# Minibinder variants against Gilvibacter DNA topoisomerase IV

A histidine on a loop stood out in the binding site, a surface otherwise rich in threonines and aliphatic side chains. The target was DNA topoisomerase IV from Gilvibacter, possibly a single domain of it, and the binder was a helical miniprotein of 94 residues. All structures and binding outcomes below were computed, not measured.

Target sequence: MPYQTQISKLFFGLLAFAAISCKEQPKTCESFHQGIFEINRPADDYAVRIERKDSLQIETNLNTGVVTKAIVRWDNICNYQLEYIESTSEHAVNLIGKVLIVRIVSISGDSYTYEAVLRGTQTVTKGVITAVD

Starting binder sequence: MARRRRGRRRKLTKKDKEILERAKKILKKNEKSGVVDKKDAEEIIKKLEKNFGDYDSEEVLELVEDVEKSPSRQLAVFQLELLAEGRLPLKKKE

Backbone model:
């Protein structure tokens, strides 16, 4: 009978609020710490799948099949670093050991807008990453 | 300071100018798509124009071809920024 305990003790409180609160809840930066994401820029024929699990980020270019791996380190809930450690592209080898400093600047639905800078440089790049699972 | 003047920019061969225009096109494409701001893209281009002629033409061509095939748009911008700042280990012209 152990599974009945959770239903009976929390039934009306959690189920009622869950039913009333079935509306989308705003995501926070922590919502993006793990999972599957995509970057899609159809005007540029550009699509990347991102798997972020524990301290590893695996990026797959869906057009070329190139796979790039990075260590993810969260400096705080909304700021992370990517240290590139591996790529199947021979040309991306120049980026191994480089660190991208990434800041989540806004969240909209399942997407976040970020700013990224290569550590030791000044140029800020921008993009949108969308959670897909 | 006088050694930073325009004399170095006159070393661009026709081949170097063509490769430089390919690099500029990458930056302008990423500006148009919103990956990098216009001001930042223009600053990288200005730095490239100053030092592009210093590099061995075949080495810089290989780099620009690599950047055109980059696995990510932001990484393409960052590689060109590193090139513009002289922070990639490319062979120089003799």
């Amino acid at each position: 009978m152990p599974y009945q305990t959770q239903i009976s003790k929390l039934f009306f409180g959690l189920l009622a609020f869950a039913a009333i609160s079935c509306k989308e809840q705003p995501k926070t930066c922590e919502s993006f710490h793990q999972g599957i994401f995509e970057i899609n820029r159809p005007a540029d024929d550009y699509a990347v799948r991102i798997e972020r699990k524990d301290s590893l980020q695996i990026e797959t270019n869906l057009n070329t099949g190139v796979v790039t791996k990075a260590i993810v380190r969260w400096d705080n809930i909304c700021n992370y670093q990517l240290e590139y450690i591996e790529s199947t592209s021979e040309h991306a080898v120049n980026l191994i050991g480089k660190v991208l400093i990434v800041r989540i600047v806004s969240i909209s639905g399942d997407s976040y807008t970020y700013e990224a800078v290569l550590r030791g440089t000044q140029t800020v790049t921008k993009g949108v990453i969308t959670a897909v699972d | 300071m006088a050694r930073r003047r325009r004399g170095r920019r006159r070393k661009l061969t026709k081949k170097d100018k063509e490769i430089l225009e390919r690099a500029k096109k990458i930056l302008k494409k990423n500006e148009k798509s919103g990956v990098v701001d216009k001001k930042d893209a223009e600053e990288i281009i200005k730095k490239l124009e100053k030092n592009f002629g210093d590099y061995d033409s075949e080495e810089v061509l290989e780099l620009v071809e690599d950047v055109e095939k980059s696995p990510s748009r932001q990484l393409a911008v960052f590689q060109l920024e590193l090139l513009a700042e002289g922070r990639l280990p490319l062979k120089k012209k003799e």

Every mutation was made in the binder. Each design was compared with the working design, the best one up to that point.

## 1. V35E, V36I, D37Y, D40M

The loop mutations V35E, V36I and D37Y, with D40M in helix 2, were predicted to diminish binding greatly. E35 traded contact with target T125 for a salt bridge to target R41, while I36 took up the threonine. Y37 hydrogen-bonded to target E115, and M40 reached target V124. These added contacts did not explain the loss.

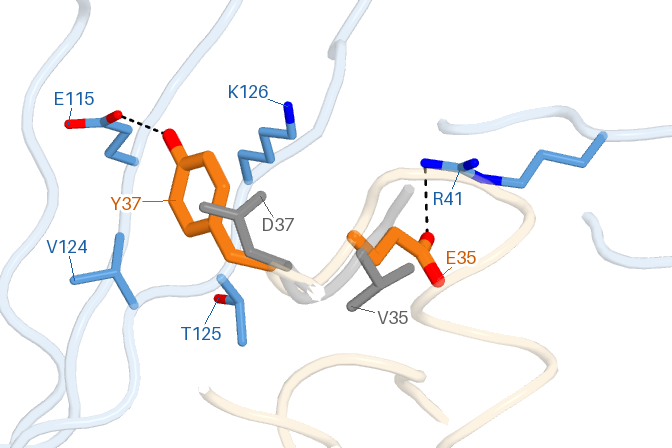
V35E and D37Y near target R41, E115 and K126, with old side chains gray, new ones orange and target residues blue. Only one of the repeated predictions is pictured each time, with dashes for its possible hydrogen bonds; only those that persist from model to model count as bonds in the text.

## 2. V35E, D66L, R73Y, R87N

With V35E, D66L, R73Y and R87N, predicted affinity decreased. E35 again paired with target R41, and L66 in helix 3 stayed against target H91. Y73 in helix 4 lost the salt bridge to target D44, and loop residue N87 lost the hydrogen bond to the target G120 backbone. Either loss may have mattered, but neither was isolated here.

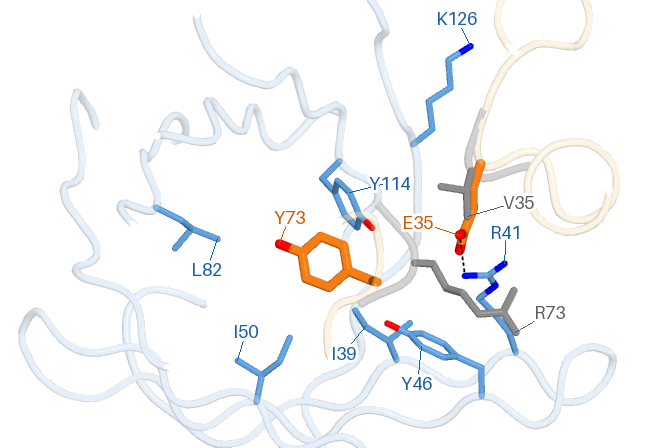
R73Y and V35E near target R41, Y46 and K126, with the old binder superimposed on the new pose.

## 3. V35G, F78G, E81L, R87K

The modelled interface deteriorated sharply under V35G, F78G, E81L and R87K. In helix 4, F78 had covered target L100, V117, L118 and T125, whereas glycine only grazed target L118. Nearby L81 could not reproduce glutamate's hydrogen bonds to target T121, Q122 and T123. G35 and K87 also shed contacts, leaving several possible causes.

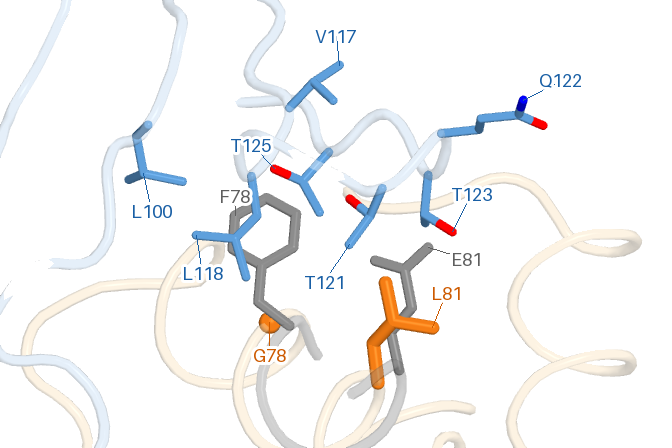
E81L and F78G beside target L100, L118, T121 and T123.

## 4. K69E

K69E, in helix 3, was expected to help. Lysine had made no lasting contact, but glutamate settled against target H91, and binder P71 reached target A92. An acid plausibly suited the histidine, which can donate a hydrogen bond or carry a positive charge. This became the working design.

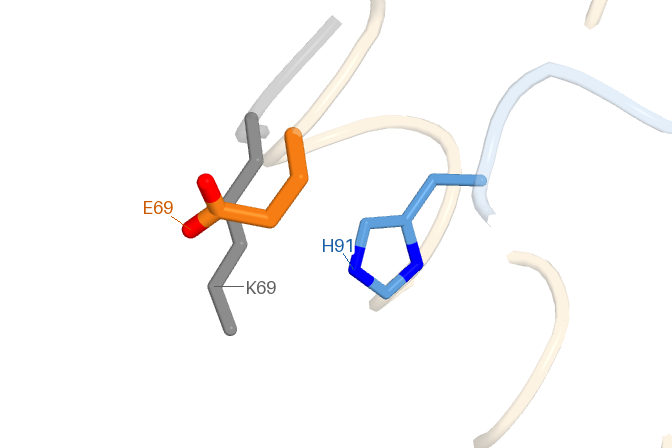
K69E beside target H91.

## 5. F78G

Predicted affinity increased with F78G alone, and the mutation was carried forward. Glycine gave up the ring's hydrophobic contacts and only brushed target L118 and T121. Elsewhere, binder D66 gained a hydrogen bond to target N94, and binder P71 met target L95 while losing its bond to target N61. Removing bulk may have let the binder seat differently, though the local contacts offered no explanation.

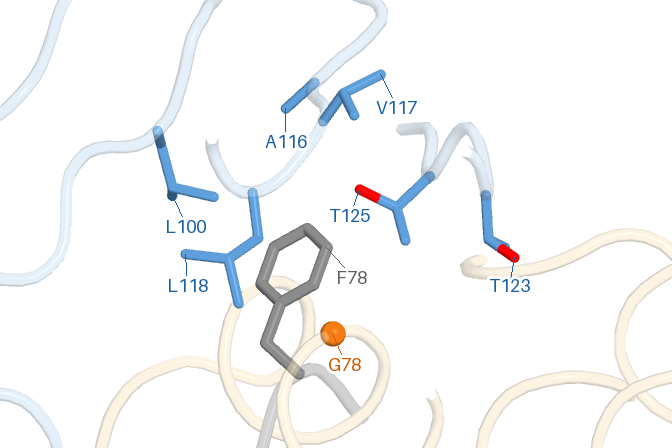
F78G facing target L100, V117, L118 and T125.

## 6. I44L, D66P, V77A, L82Y

Together, the helix mutations I44L, D66P, V77A and L82Y were expected to hurt badly. P66 lost the hydrogen bonds to target H91 and N94, L44 withdrew from target T123, and A77 left target T125. New contacts from Y82 around target G120 did not compensate. Proline, which disrupts helices, was a likely suspect.

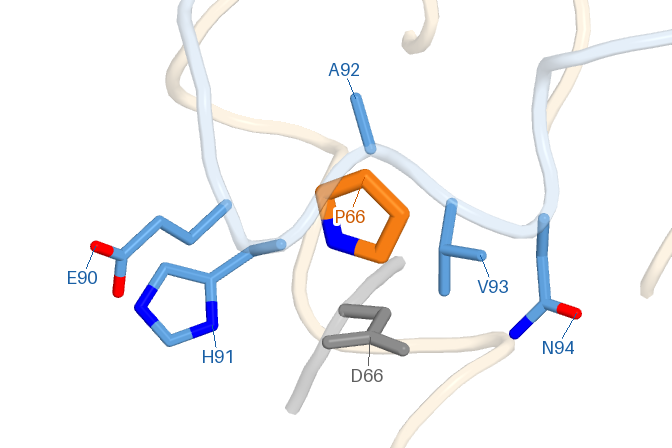
D66P near target H91, A92 and N94.

## 7. S33H

S33H, in helix 1, left predicted affinity about the same and was not kept. A backbone hydrogen bond to target R41 gave way to contact with target A43 and D44, apparently an even exchange.

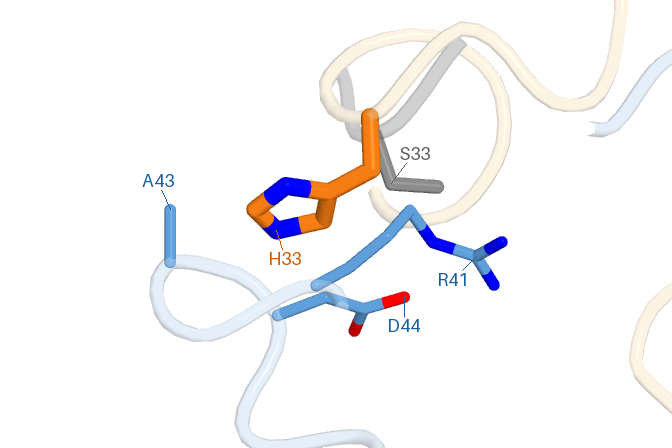
S33H beside target R41, A43 and D44.

## 8. R87M

The modelled interface held steady with R87M, so the working design stood. Methionine could not replace arginine's hydrogen bond to the target G120 backbone. Either that bond contributed little, or new contacts such as binder L82 with target L118 offset it.

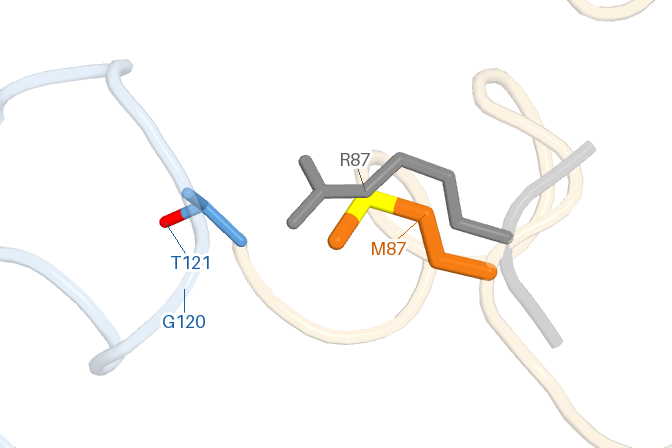
R87M near target G120 and T121.

## 9. S33Y, G34E, P71V, R73I

S33Y, G34E, P71V and R73I were predicted to diminish binding. Loop residue 71 moved from target A92 and L95 to the strands around target N61, and helix 3 lost contacts with target H91. I73 gave up the salt bridge to target D44, although binder K29 formed one. Y33 met target R41, and E34 remained peripheral. A looser hold on the histidine loop was one possible cause.

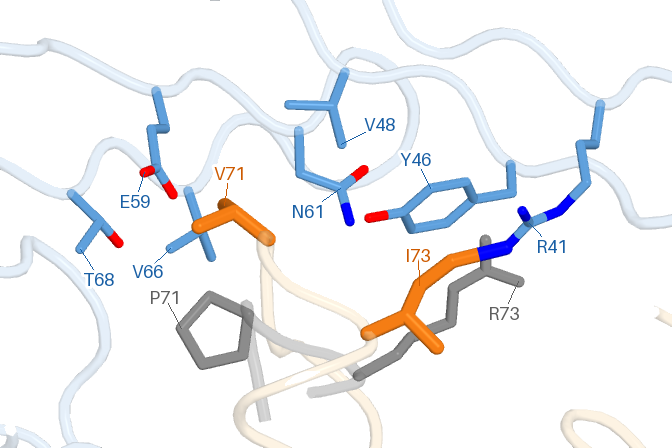
P71V and R73I near target Y46, N61, V66 and T68.

## 10. D37Y

D37Y made no appreciable difference to predicted binding and was set aside. This loop position exchanged a salt bridge with target K126 for packing against the same lysine, whose long side chain seemed to accept either partner.

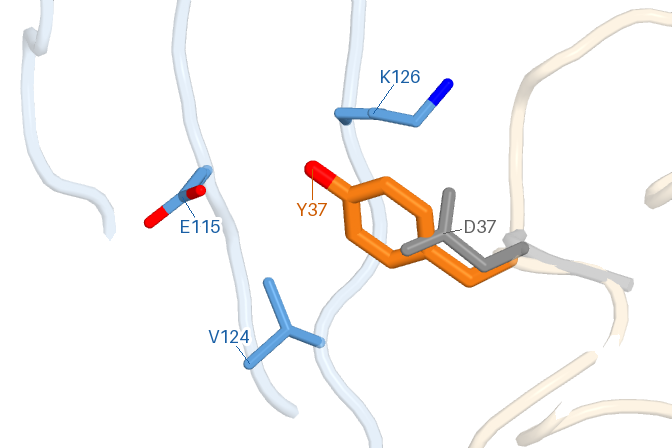
D37Y beside target E115, V124 and K126.

## 11. V35W

Predicted affinity was essentially unchanged by V35W, and valine stayed. Tryptophan left target T125 to lie against target R41 and Y46 and hydrogen-bond to target D44. The main-chain hydrogen bond with target K126 survived, as it had with glutamate and glycine.

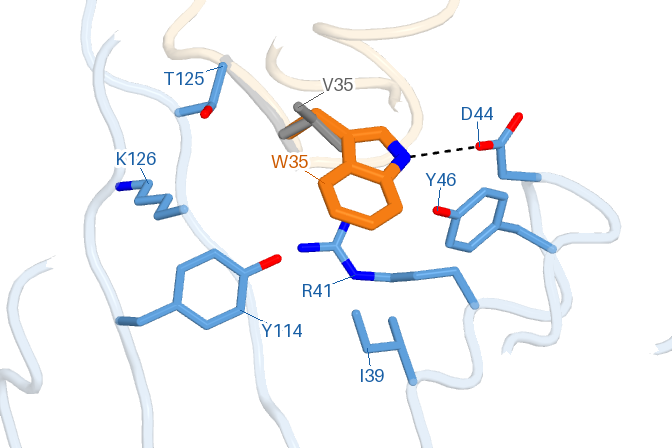
V35W among target R41, D44, Y46 and K126.

## 12. V35L, D40L, L63I, E81H

Combining V35L, D40L, L63I and E81H decreased predicted affinity steeply. H81 still hydrogen-bonded to target T123 but lost the bonds to the backbone of target Q122 and T123. Binder L40 and I44 also let go of that threonine. Since L35 kept valine's contacts and I63 in helix 3 remained marginal, release of this target loop seemed the likeliest cause.

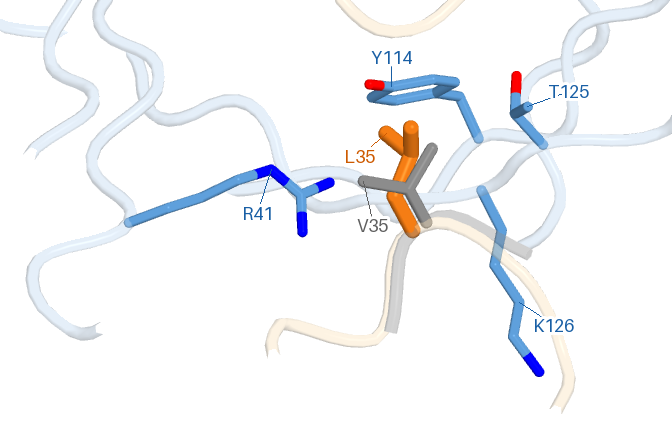
V35L near target R41, T125 and K126.

## 13. R87N

R87N alone was expected neither to help nor to hurt, and was not adopted. Like methionine, asparagine lost the bond to target G120 while binder L82 gained target L118. This suggested that the decline in design 2 came from its other mutations, although the background differed.

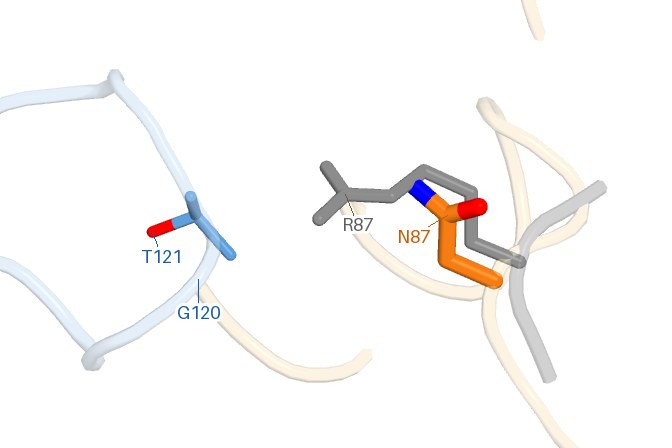
R87N near target G120 and T121.

## 14. V35W, D66Y, P71Y, G78T

With V35W, D66Y, P71Y and G78T, the modelled interface deteriorated severely. Y66 lost the hydrogen bonds to target H91 and N94, and binder E69 came off the histidine. Y71 spread over target N61, V66 and T68, and T78 touched target L118. V35W had been neutral alone, so added bulk at the other positions may have been responsible.

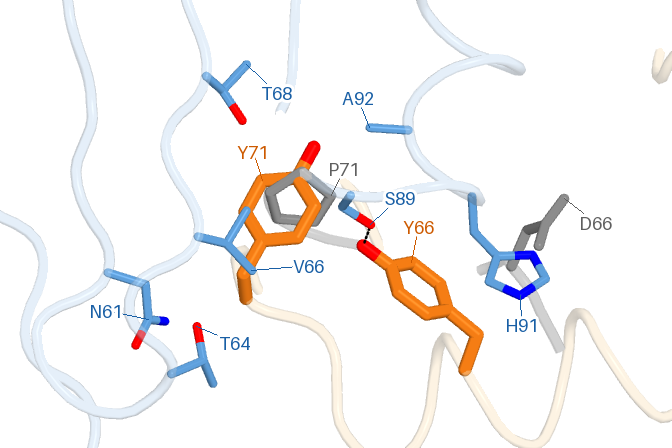
P71Y and D66Y near target N61, V66, S89 and H91.

## 15. V35L, D66N, P71A, V77Y

A large decrease in predicted affinity followed V35L, D66N, P71A and V77Y. Although similar to aspartate in size, N66 also lost the bonds to target H91 and N94. A71 shifted toward target V48 and E59, while L35 and Y77 both retained target T125. Disturbance at the histidine loop again fitted, without singling out a mutation.

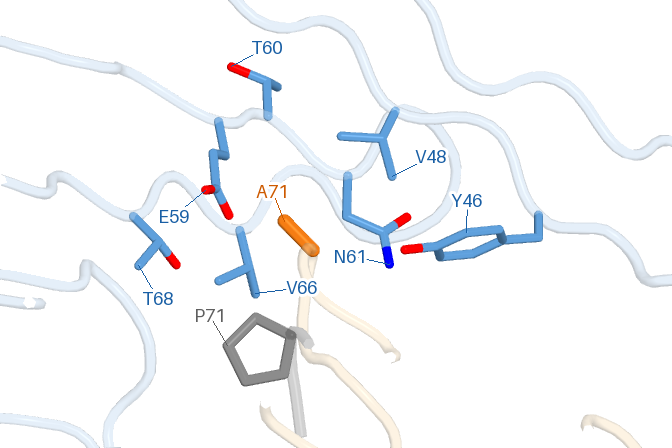
P71A near target Y46, V48, E59 and N61.

## 16. F52L

F52L, in helix 2, was predicted to leave binding much as it was and was not retained. Neither side chain made sustained contact with the target.

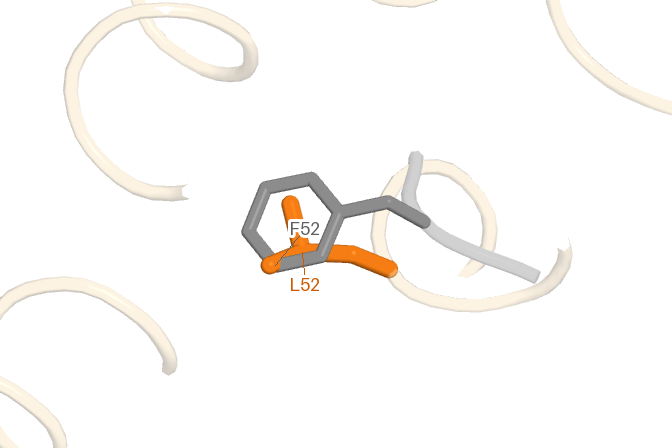
F52L, with no target residue close enough to be drawn.

## 17. D66P

By itself, D66P was predicted to diminish binding greatly. Proline still touched target H91 but lost the hydrogen bonds to it and to target N94, and binder E69 and P71 lost contacts with the same loop. Lacking a backbone amide hydrogen, proline may also have distorted helix 3. This mutation could have accounted for the result of design 6.

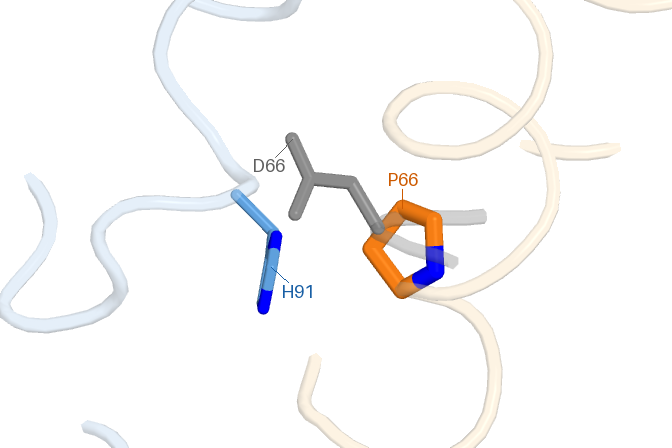
D66P beside target H91, with the old binder superimposed on the new pose.

## 18. D40E

Predicted affinity stayed level with D40E, so aspartate remained. The longer acid kept contact with target T123 and added a hydrogen bond to the target V124 backbone, with no evident benefit.

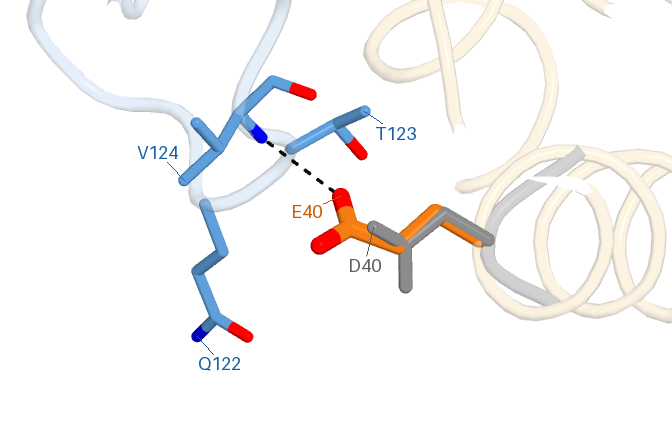
D40E near target Q122, T123 and V124.

## 19. V36Y, S70T, Q74T, E81Q

V36Y, S70T, Q74T and E81Q were predicted to boost binding, and all were kept. Loop residue Y36 lay against target T123 and T125, where valine had made only glancing contact. In helix 4, T74 exchanged hydrogen bonds to target Y114 and K126 for one to target T125 and gained contact with target A116 and V117. Q81 kept a hydrogen bond to target T123 but lost the backbone bonds, and loop residue T70 stayed marginal.

Closer packing around target T125 may have driven the gain, though no mutation was isolated. Losing the backbone bonds from position 81 was evidently tolerable here, which weakened them as the sole explanation for design 12.

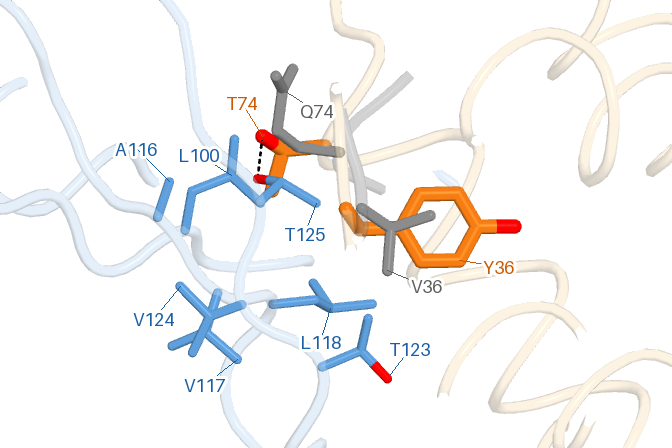
Q74T and V36Y near target L100, A116, T123 and T125.

## The final design

Design 19 was the best overall, with predicted affinity far above that of the start. It carried V36Y, K69E, S70T, Q74T, F78G and E81Q, and its interface was modelled with confidence.

Final binder sequence: MARRRRGRRRKLTKKDKEILERAKKILKKNEKSGVYDKKDAEEIIKKLEKNFGDYDSEEVLELVEDVEETPSRTLAVGQLQLLAEGRLPLKKKE

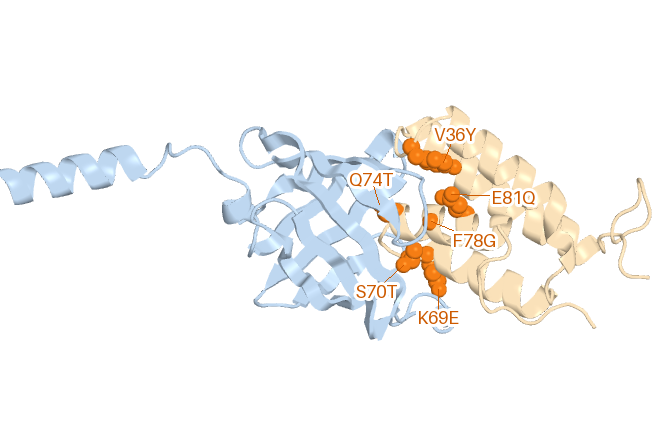
The whole final complex, with the target pale blue, the binder pale orange and side chains that differ from the start as orange spheres.

## What the target wanted from a binder

The predictions favored an acidic face on an intact helix 3. In the final model, binder E62, E65 and D66 surrounded target H91, while binder E69 hydrogen-bonded to target S89. Around target T121 to T125, they favored close packing mixed with hydrogen bonds, supplied by the binder's aromatic Y36, compact T74 and V77, and polar Q81. Binder L75 and L82 covered target leucines, yet glycine was preferred to phenylalanine at binder position 78.

Binder V35 paired its backbone with target K126, binder P71 rested on the strands around target N61, and binder R73 formed a salt bridge with target D44. Binder positions 33, 35, 37, 40, 52 and 87 tolerated the single mutations tried, without predicted gain.

The clearest thing to avoid was proline at binder position 66. Every other design that replaced binder D66, P71 or R73, or put leucine or histidine at position 81, was also expected to hurt, although those mutations were only tested in combination.